A tyrosine leads a run of aromatic side chains along one helix of the target, a type II toxin-antitoxin system antitoxin SocA domain-containing protein from Halobacteria. The binder is a 63-residue miniprotein with two helices. All structures here are predicted, and every effect comes from comparing modelled interfaces, not from measurement.

The target sequence: MTHSNPQVNLEEKDMRELEEIIIEFLSKYDALYEKRIQKLVFYGEIFTAQHFGERLTNSDFMPYHHGPYSRAVTKAITNLRSNERISINPRRRGQQYTTEEEGGEISESKREWIDQIHEDSKNMGTDGLVDFAKDTWLWQNFDHEENIDFDEYIDQVVPSTQAHYRLYKEDRTPASDSRIDEVLM

The starting binder: MTLLEFAQIPLKTFKKFSKEGEELMKEKIGKSETGKEIIKEHQEYSKKMIEIKKEQIEKYKKR

Each mutant is made from and compared with the template, the best design up to that point. Substitutions are always in the binder. The first template is the starting binder, which the model cannot place on the target with confidence.

The first mutant has serine in place of Phe6 and histidine in place of Arg63, and is computed to be worse. Position 6 lies in the first helix and position 63 at the chain's end. Neither design has a reliable pose, so contacts cannot explain the difference.

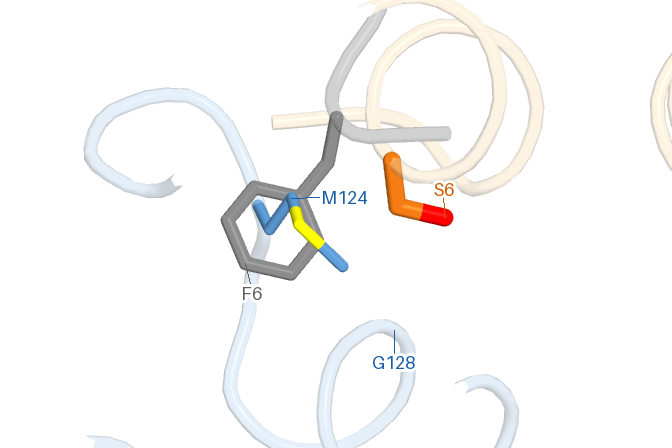
Serine in place of Phe6 near target Met124 and Gly128, with the old side chain gray, the new one orange and target residues blue. The close-ups each come from a single predicted structure, whose polar contacts are dashed; a bond that most other predictions lack is treated as absent in the text.

With leucine in place of Phe6 and histidine in place of Phe17, predicted affinity is reduced. The first helix gives up two large hydrophobic rings, and the binder's placement remains uncertain.

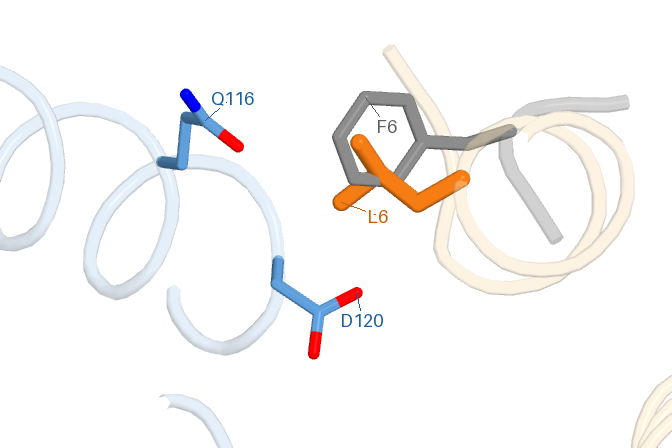
Leucine in place of Phe6, with target Gln116 and Asp120.

As far as modelled binding goes, glutamate in place of both Phe6 and Leu24 is detrimental. Two hydrophobic side chains become charged, again without a dependable pose to interpret. The starting binder remains the template.

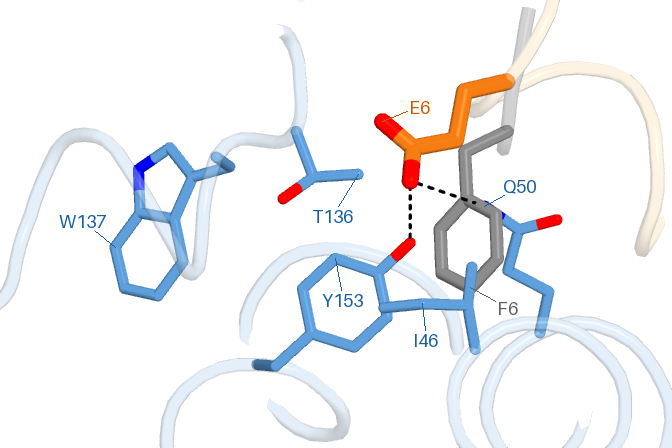
Glutamate in place of Phe6, with target Ile46, Gln50 and Trp137.

With glutamine in place of Pro10 and phenylalanine in place of Met49, the predicted interaction benefits greatly. A confident pose emerges, with Gln10 against the target's Tyr43 and Phe49, in the second helix, against its Gln50. Proline lacks the amide hydrogen that helical bonding needs, so its removal may steady the first helix, although the two substitutions cannot be separated. This mutant becomes the template.

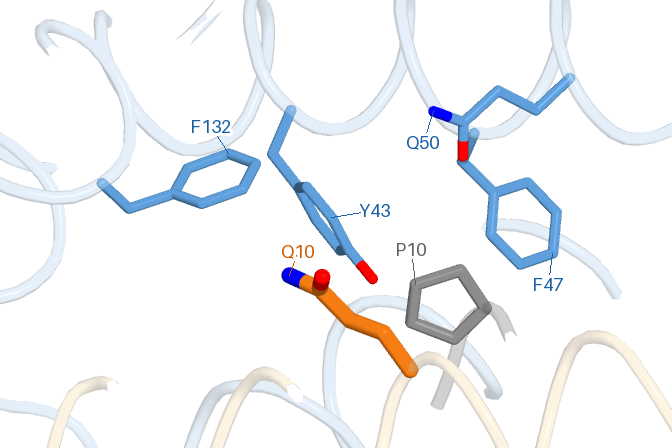
Glutamine in place of Pro10, with target Tyr43, Phe47, Gln50 and Phe132.

The mutant with leucine in place of Met1 and histidine in place of Phe17 is computed to be far worse. In the template, Met1 rests on the target's Asn123 and Met124 and forms a backbone hydrogen bond with the former, while Phe17 lies against target Phe47, His51, Phe52 and Gln116. The mutant has no reliable pose, perhaps because histidine is too polar for this largely aromatic patch.

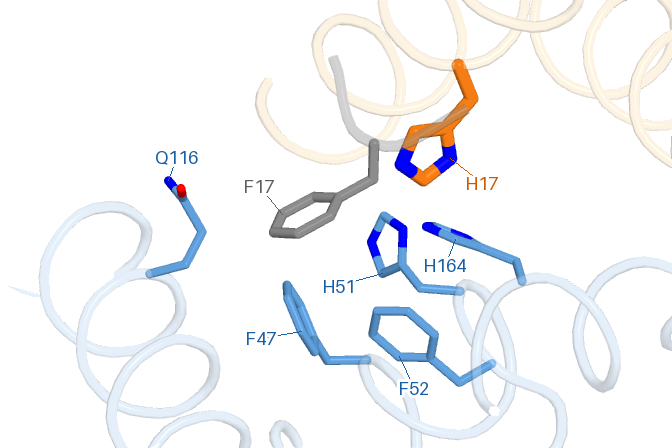
Histidine in place of Phe17, with target Phe47, His51, Phe52 and Gln116.

Predicted affinity falls sharply with tyrosine in place of Thr2 and asparagine in place of Ile9. Thr2 only grazes the target's Met124, and Ile9 leans on its Asp120. The pose becomes uncertain, which could reflect either added bulk or lost hydrophobic packing.

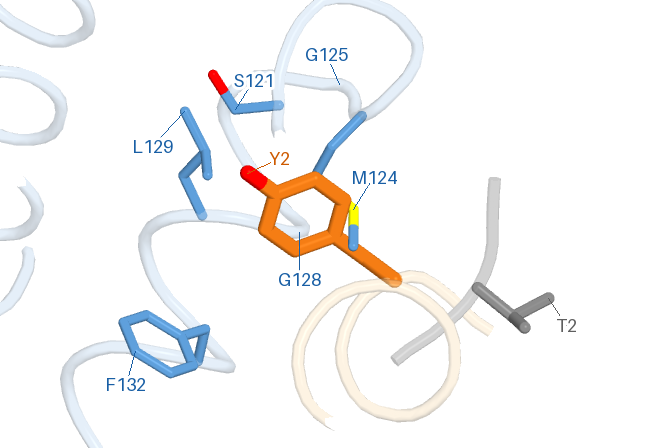
Tyrosine in place of Thr2, with target Met124, Gly125 and Gly128.

For modelled binding, tyrosine in place of Leu3 with valine in place of Thr13 is strongly detrimental. Leu3 sits against target Asp131 and Phe132, while Thr13 touches target Gln116 and hydrogen bonds to Asp120. Valine keeps threonine's shape but lacks its hydroxyl, one possible reason the model no longer settles on a placement.

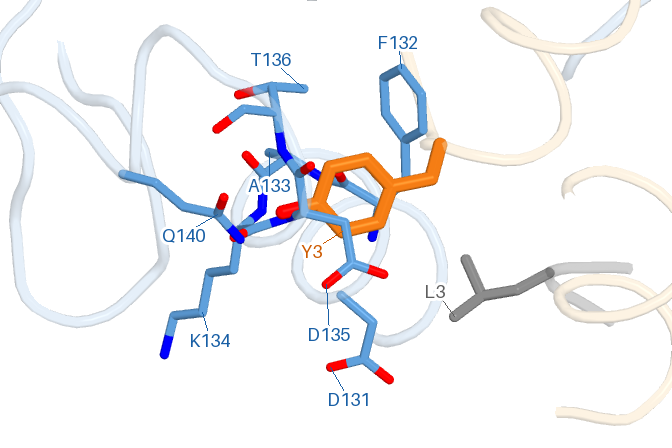
Tyrosine in place of Leu3, with target Asp131, Phe132 and Asp135.

With phenylalanine in place of Leu3 and lysine in place of Ile38, the predicted interaction suffers badly. Ile38, in the second helix, contacts the target's Ala163 and Arg179, so lysine would put one positive charge near another. A ring may also fit poorly at position 3. No confident pose survives.

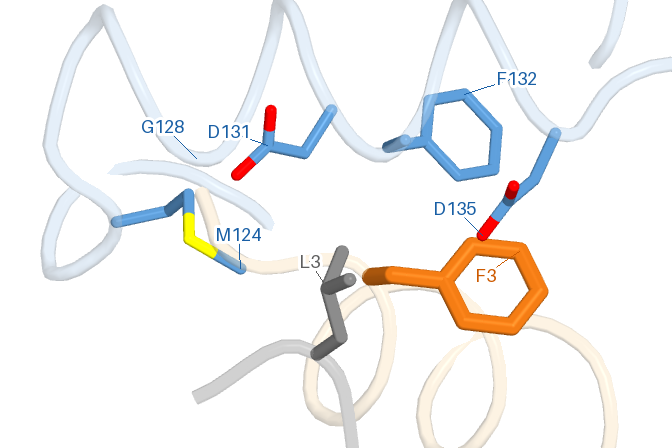
Phenylalanine in place of Leu3, with target Asp131 and Phe132.

The mutant carrying glutamate in place of Leu3 and tryptophan in place of Tyr45 is computed to be much worse, and cannot be placed reliably. Glutamate would bring a like charge to the target's Asp131. Tyr45 lies on target Val158 and Thr161 and hydrogen bonds to the backbone of Gln50, an arrangement the larger tryptophan may not reproduce.

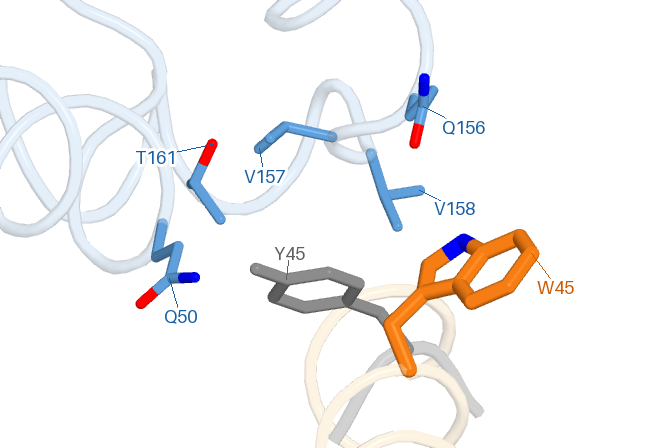
Tryptophan in place of Tyr45, with target Gln50, Val158 and Thr161.

Expected affinity drops steeply with asparagine in place of Phe6 and serine in place of Ile9. Phe6 nestles among the target's Tyr43, Asp120, Ser121, Met124, Leu129 and Phe132, with Ile9 one turn away. Small polar side chains probably leave this largely hydrophobic pocket underfilled, and the pose is lost.

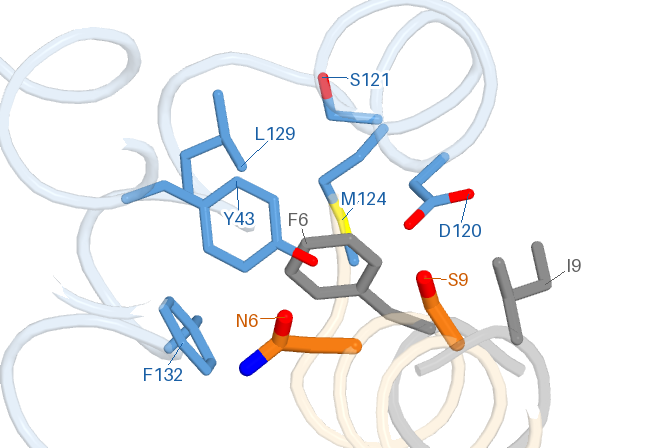
Asparagine in place of Phe6 and serine in place of Ile9, with target Tyr43, Asp120, Met124 and Phe132.

Where predicted binding is concerned, valine in place of Gln10 with phenylalanine in place of Gly35 is very harmful. Gln10 contacts target Tyr43, and Gly35 just brushes target Val183. Valine is a weaker helix former than glutamine, and a ring may find no room at position 35; either could account for the uncertain placement.

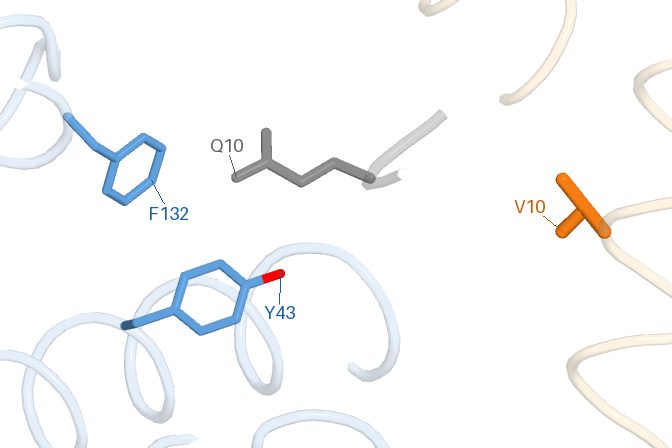
Valine in place of Gln10, with target Tyr43 and Phe132.

With glutamine in place of Met1 and asparagine in place of Thr2, the modelled interaction is essentially unaffected. Position 1 loses its backbone bond to target Asn123 and only skims Met124 and Gly125, while Asn2 grazes Met124 as threonine did. The binder's Arg63 also loses a salt bridge to target Asp135. These terminal contacts seem dispensable, and the template stands.

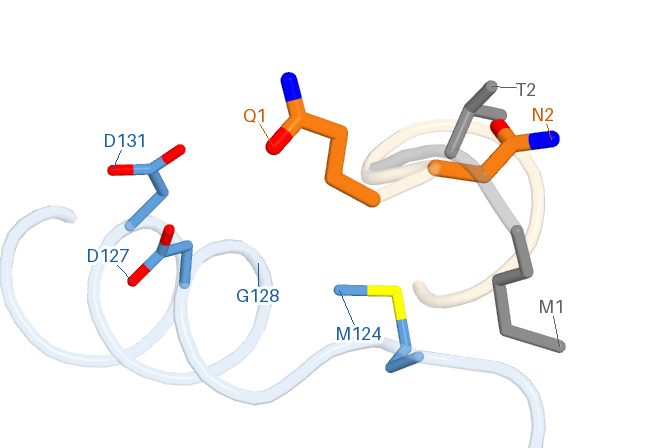
Glutamine in place of Met1 and asparagine in place of Thr2, with target Met124, Asp127 and Asp131.

The mutant with methionine in place of Phe14 and glycine in place of Phe17 is computed to be far worse. Both rings lay on the target's His51, and Phe17 reached the surrounding aromatic patch. Met14 now makes only glancing contact with target Gln50 and His51, and Gly17 with His51, while the binder's Met25 leaves target Leu167. The loss of hydrophobic packing is the likely cause.

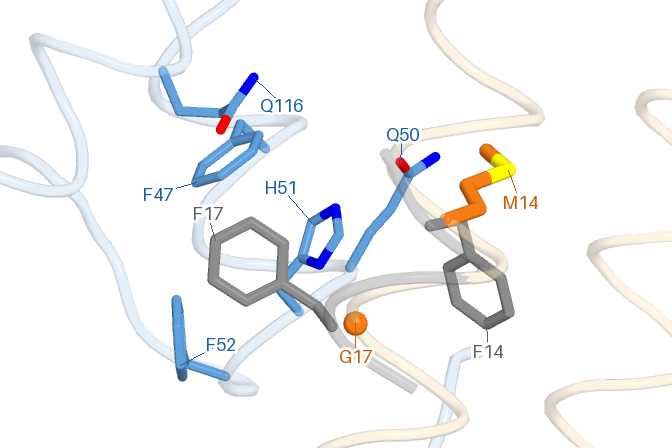
Methionine in place of Phe14 and glycine in place of Phe17, with target Phe47, Gln50, His51 and Phe52.

Predicted affinity is about unchanged with glutamine in place of Met1 and leucine in place of Met25. Here Gln1 retains the contacts with target Asn123 and Met124, including the backbone bond, which needs no particular side chain. Leu25 meets target Ala163 and His164 instead of Leu167, apparently an even trade. Neither substitution is kept.

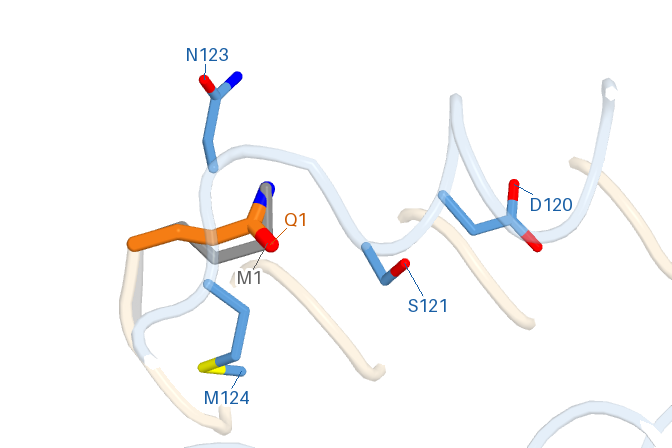
Glutamine in place of Met1, with target Asn123 and Met124.

In terms of modelled binding, methionine in place of Thr34 with threonine in place of His42 is neutral. Met34 lies against target Arg179 and Val183 just as threonine does, and position 42 has no consistent partner in either design. The binder's Gln10 loses touch with target Tyr43 at no evident cost. The template is retained.

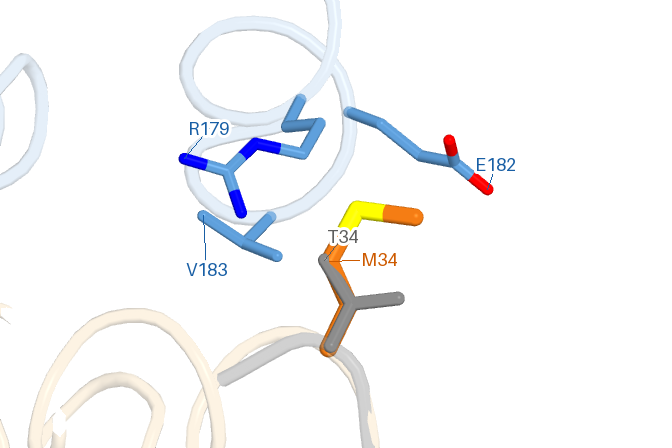
Methionine in place of Thr34, with target Arg179, Glu182 and Val183.

With leucine in place of Phe17 and isoleucine in place of Leu24, the predicted interaction benefits. Leu17 keeps target Phe47 and His51 but gives up Phe52 and Gln116, whereas Ile24 adds target Tyr168 to the existing contact with Leu167. The binder's Gln10 and Met25 lose their contacts with target Tyr43 and Leu167, respectively. Branched isoleucine may fit its hydrophobic surface better, but its effect is not isolated. This mutant is the new template.

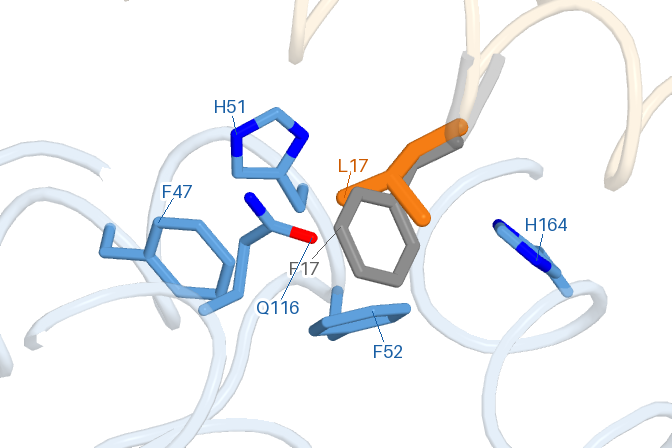
Leucine in place of Phe17, with target Phe47, His51, Phe52 and Gln116.

The mutant with tyrosine in place of Phe6 and phenylalanine in place of Tyr45 is computed to be far worse, with no dependable pose. One hydroxyl is added in the pocket by target Met124 and Leu129, where it may be hard to accommodate. Another is removed, presumably the one bonding to the backbone of target Gln50. Either could be responsible.

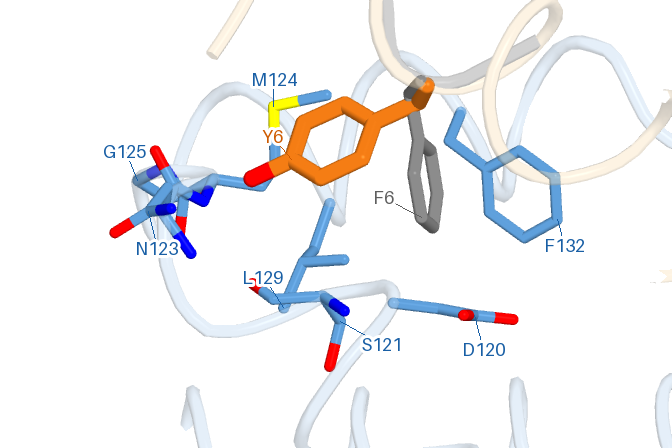
Tyrosine in place of Phe6, with target Ser121, Met124, Leu129 and Phe132.

Expected affinity is much the same with serine in place of Thr13 and phenylalanine in place of Leu17. Ser13 keeps the hydrogen bond to target Asp120 and adds one to Gln116. Phe17 regains target Phe52 and Gln116 and reaches Glu112, while the binder's Gln10 returns to target Tyr43 and its His42 bonds to target Gln162. The extra contacts bring no net gain, and the template stays.

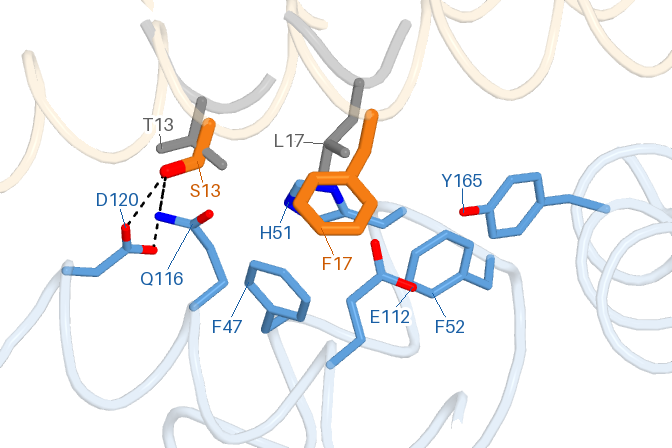
Serine in place of Thr13 and phenylalanine in place of Leu17, with target Phe47, His51, Gln116 and Asp120.

The best design thus carries Gln10, Leu17, Ile24 and Phe49. It has a confident modelled interface and is predicted to bind far better than the starting binder.

Its sequence: MTLLEFAQIQLKTFKKLSKEGEEIMKEKIGKSETGKEIIKEHQEYSKKFIEIKKEQIEKYKKR

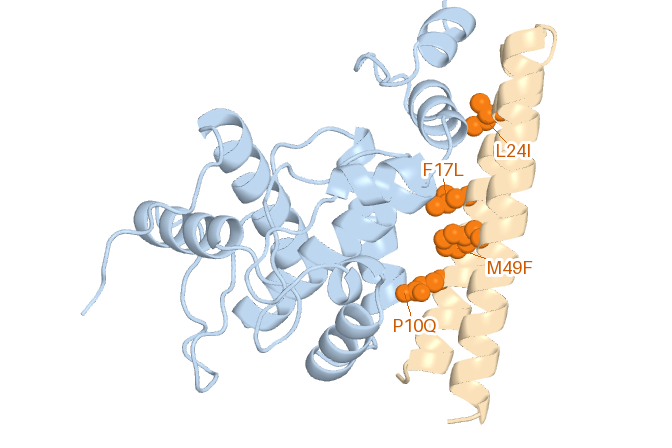
The final complex, with the target pale blue, the binder pale orange and the substituted side chains as orange spheres.

Since substitutions come in pairs, preferences at single positions remain inferences. Along the binder's first helix, the predictions favor leucine at 3 against target Phe132, phenylalanine at 6 in the pocket by Tyr43, Met124 and Leu129, isoleucine at 9, and a small hydroxyl side chain at 13 for target Asp120. They favor phenylalanine at 14 and leucine or phenylalanine at 17 around target His51, and isoleucine at 24 against target Leu167 and Tyr168.

Along the second helix, the favored design places Ile38 by target Ile180 and Val183, pairs Glu37 and Glu41 with target Arg179, and brings Tyr45 and Phe49 to target Gln50. Its Tyr60 hydrogen bonds to target Asp135, although positions 37, 41 and 60 are never varied. Positions 1, 25, 34 and 42 appear tolerant. The predictions argue against proline at 10, histidine or glycine at 17, rings or acids at 3, lysine at 38, and the replacements tried for Phe6 and Tyr45, even the closely related ones.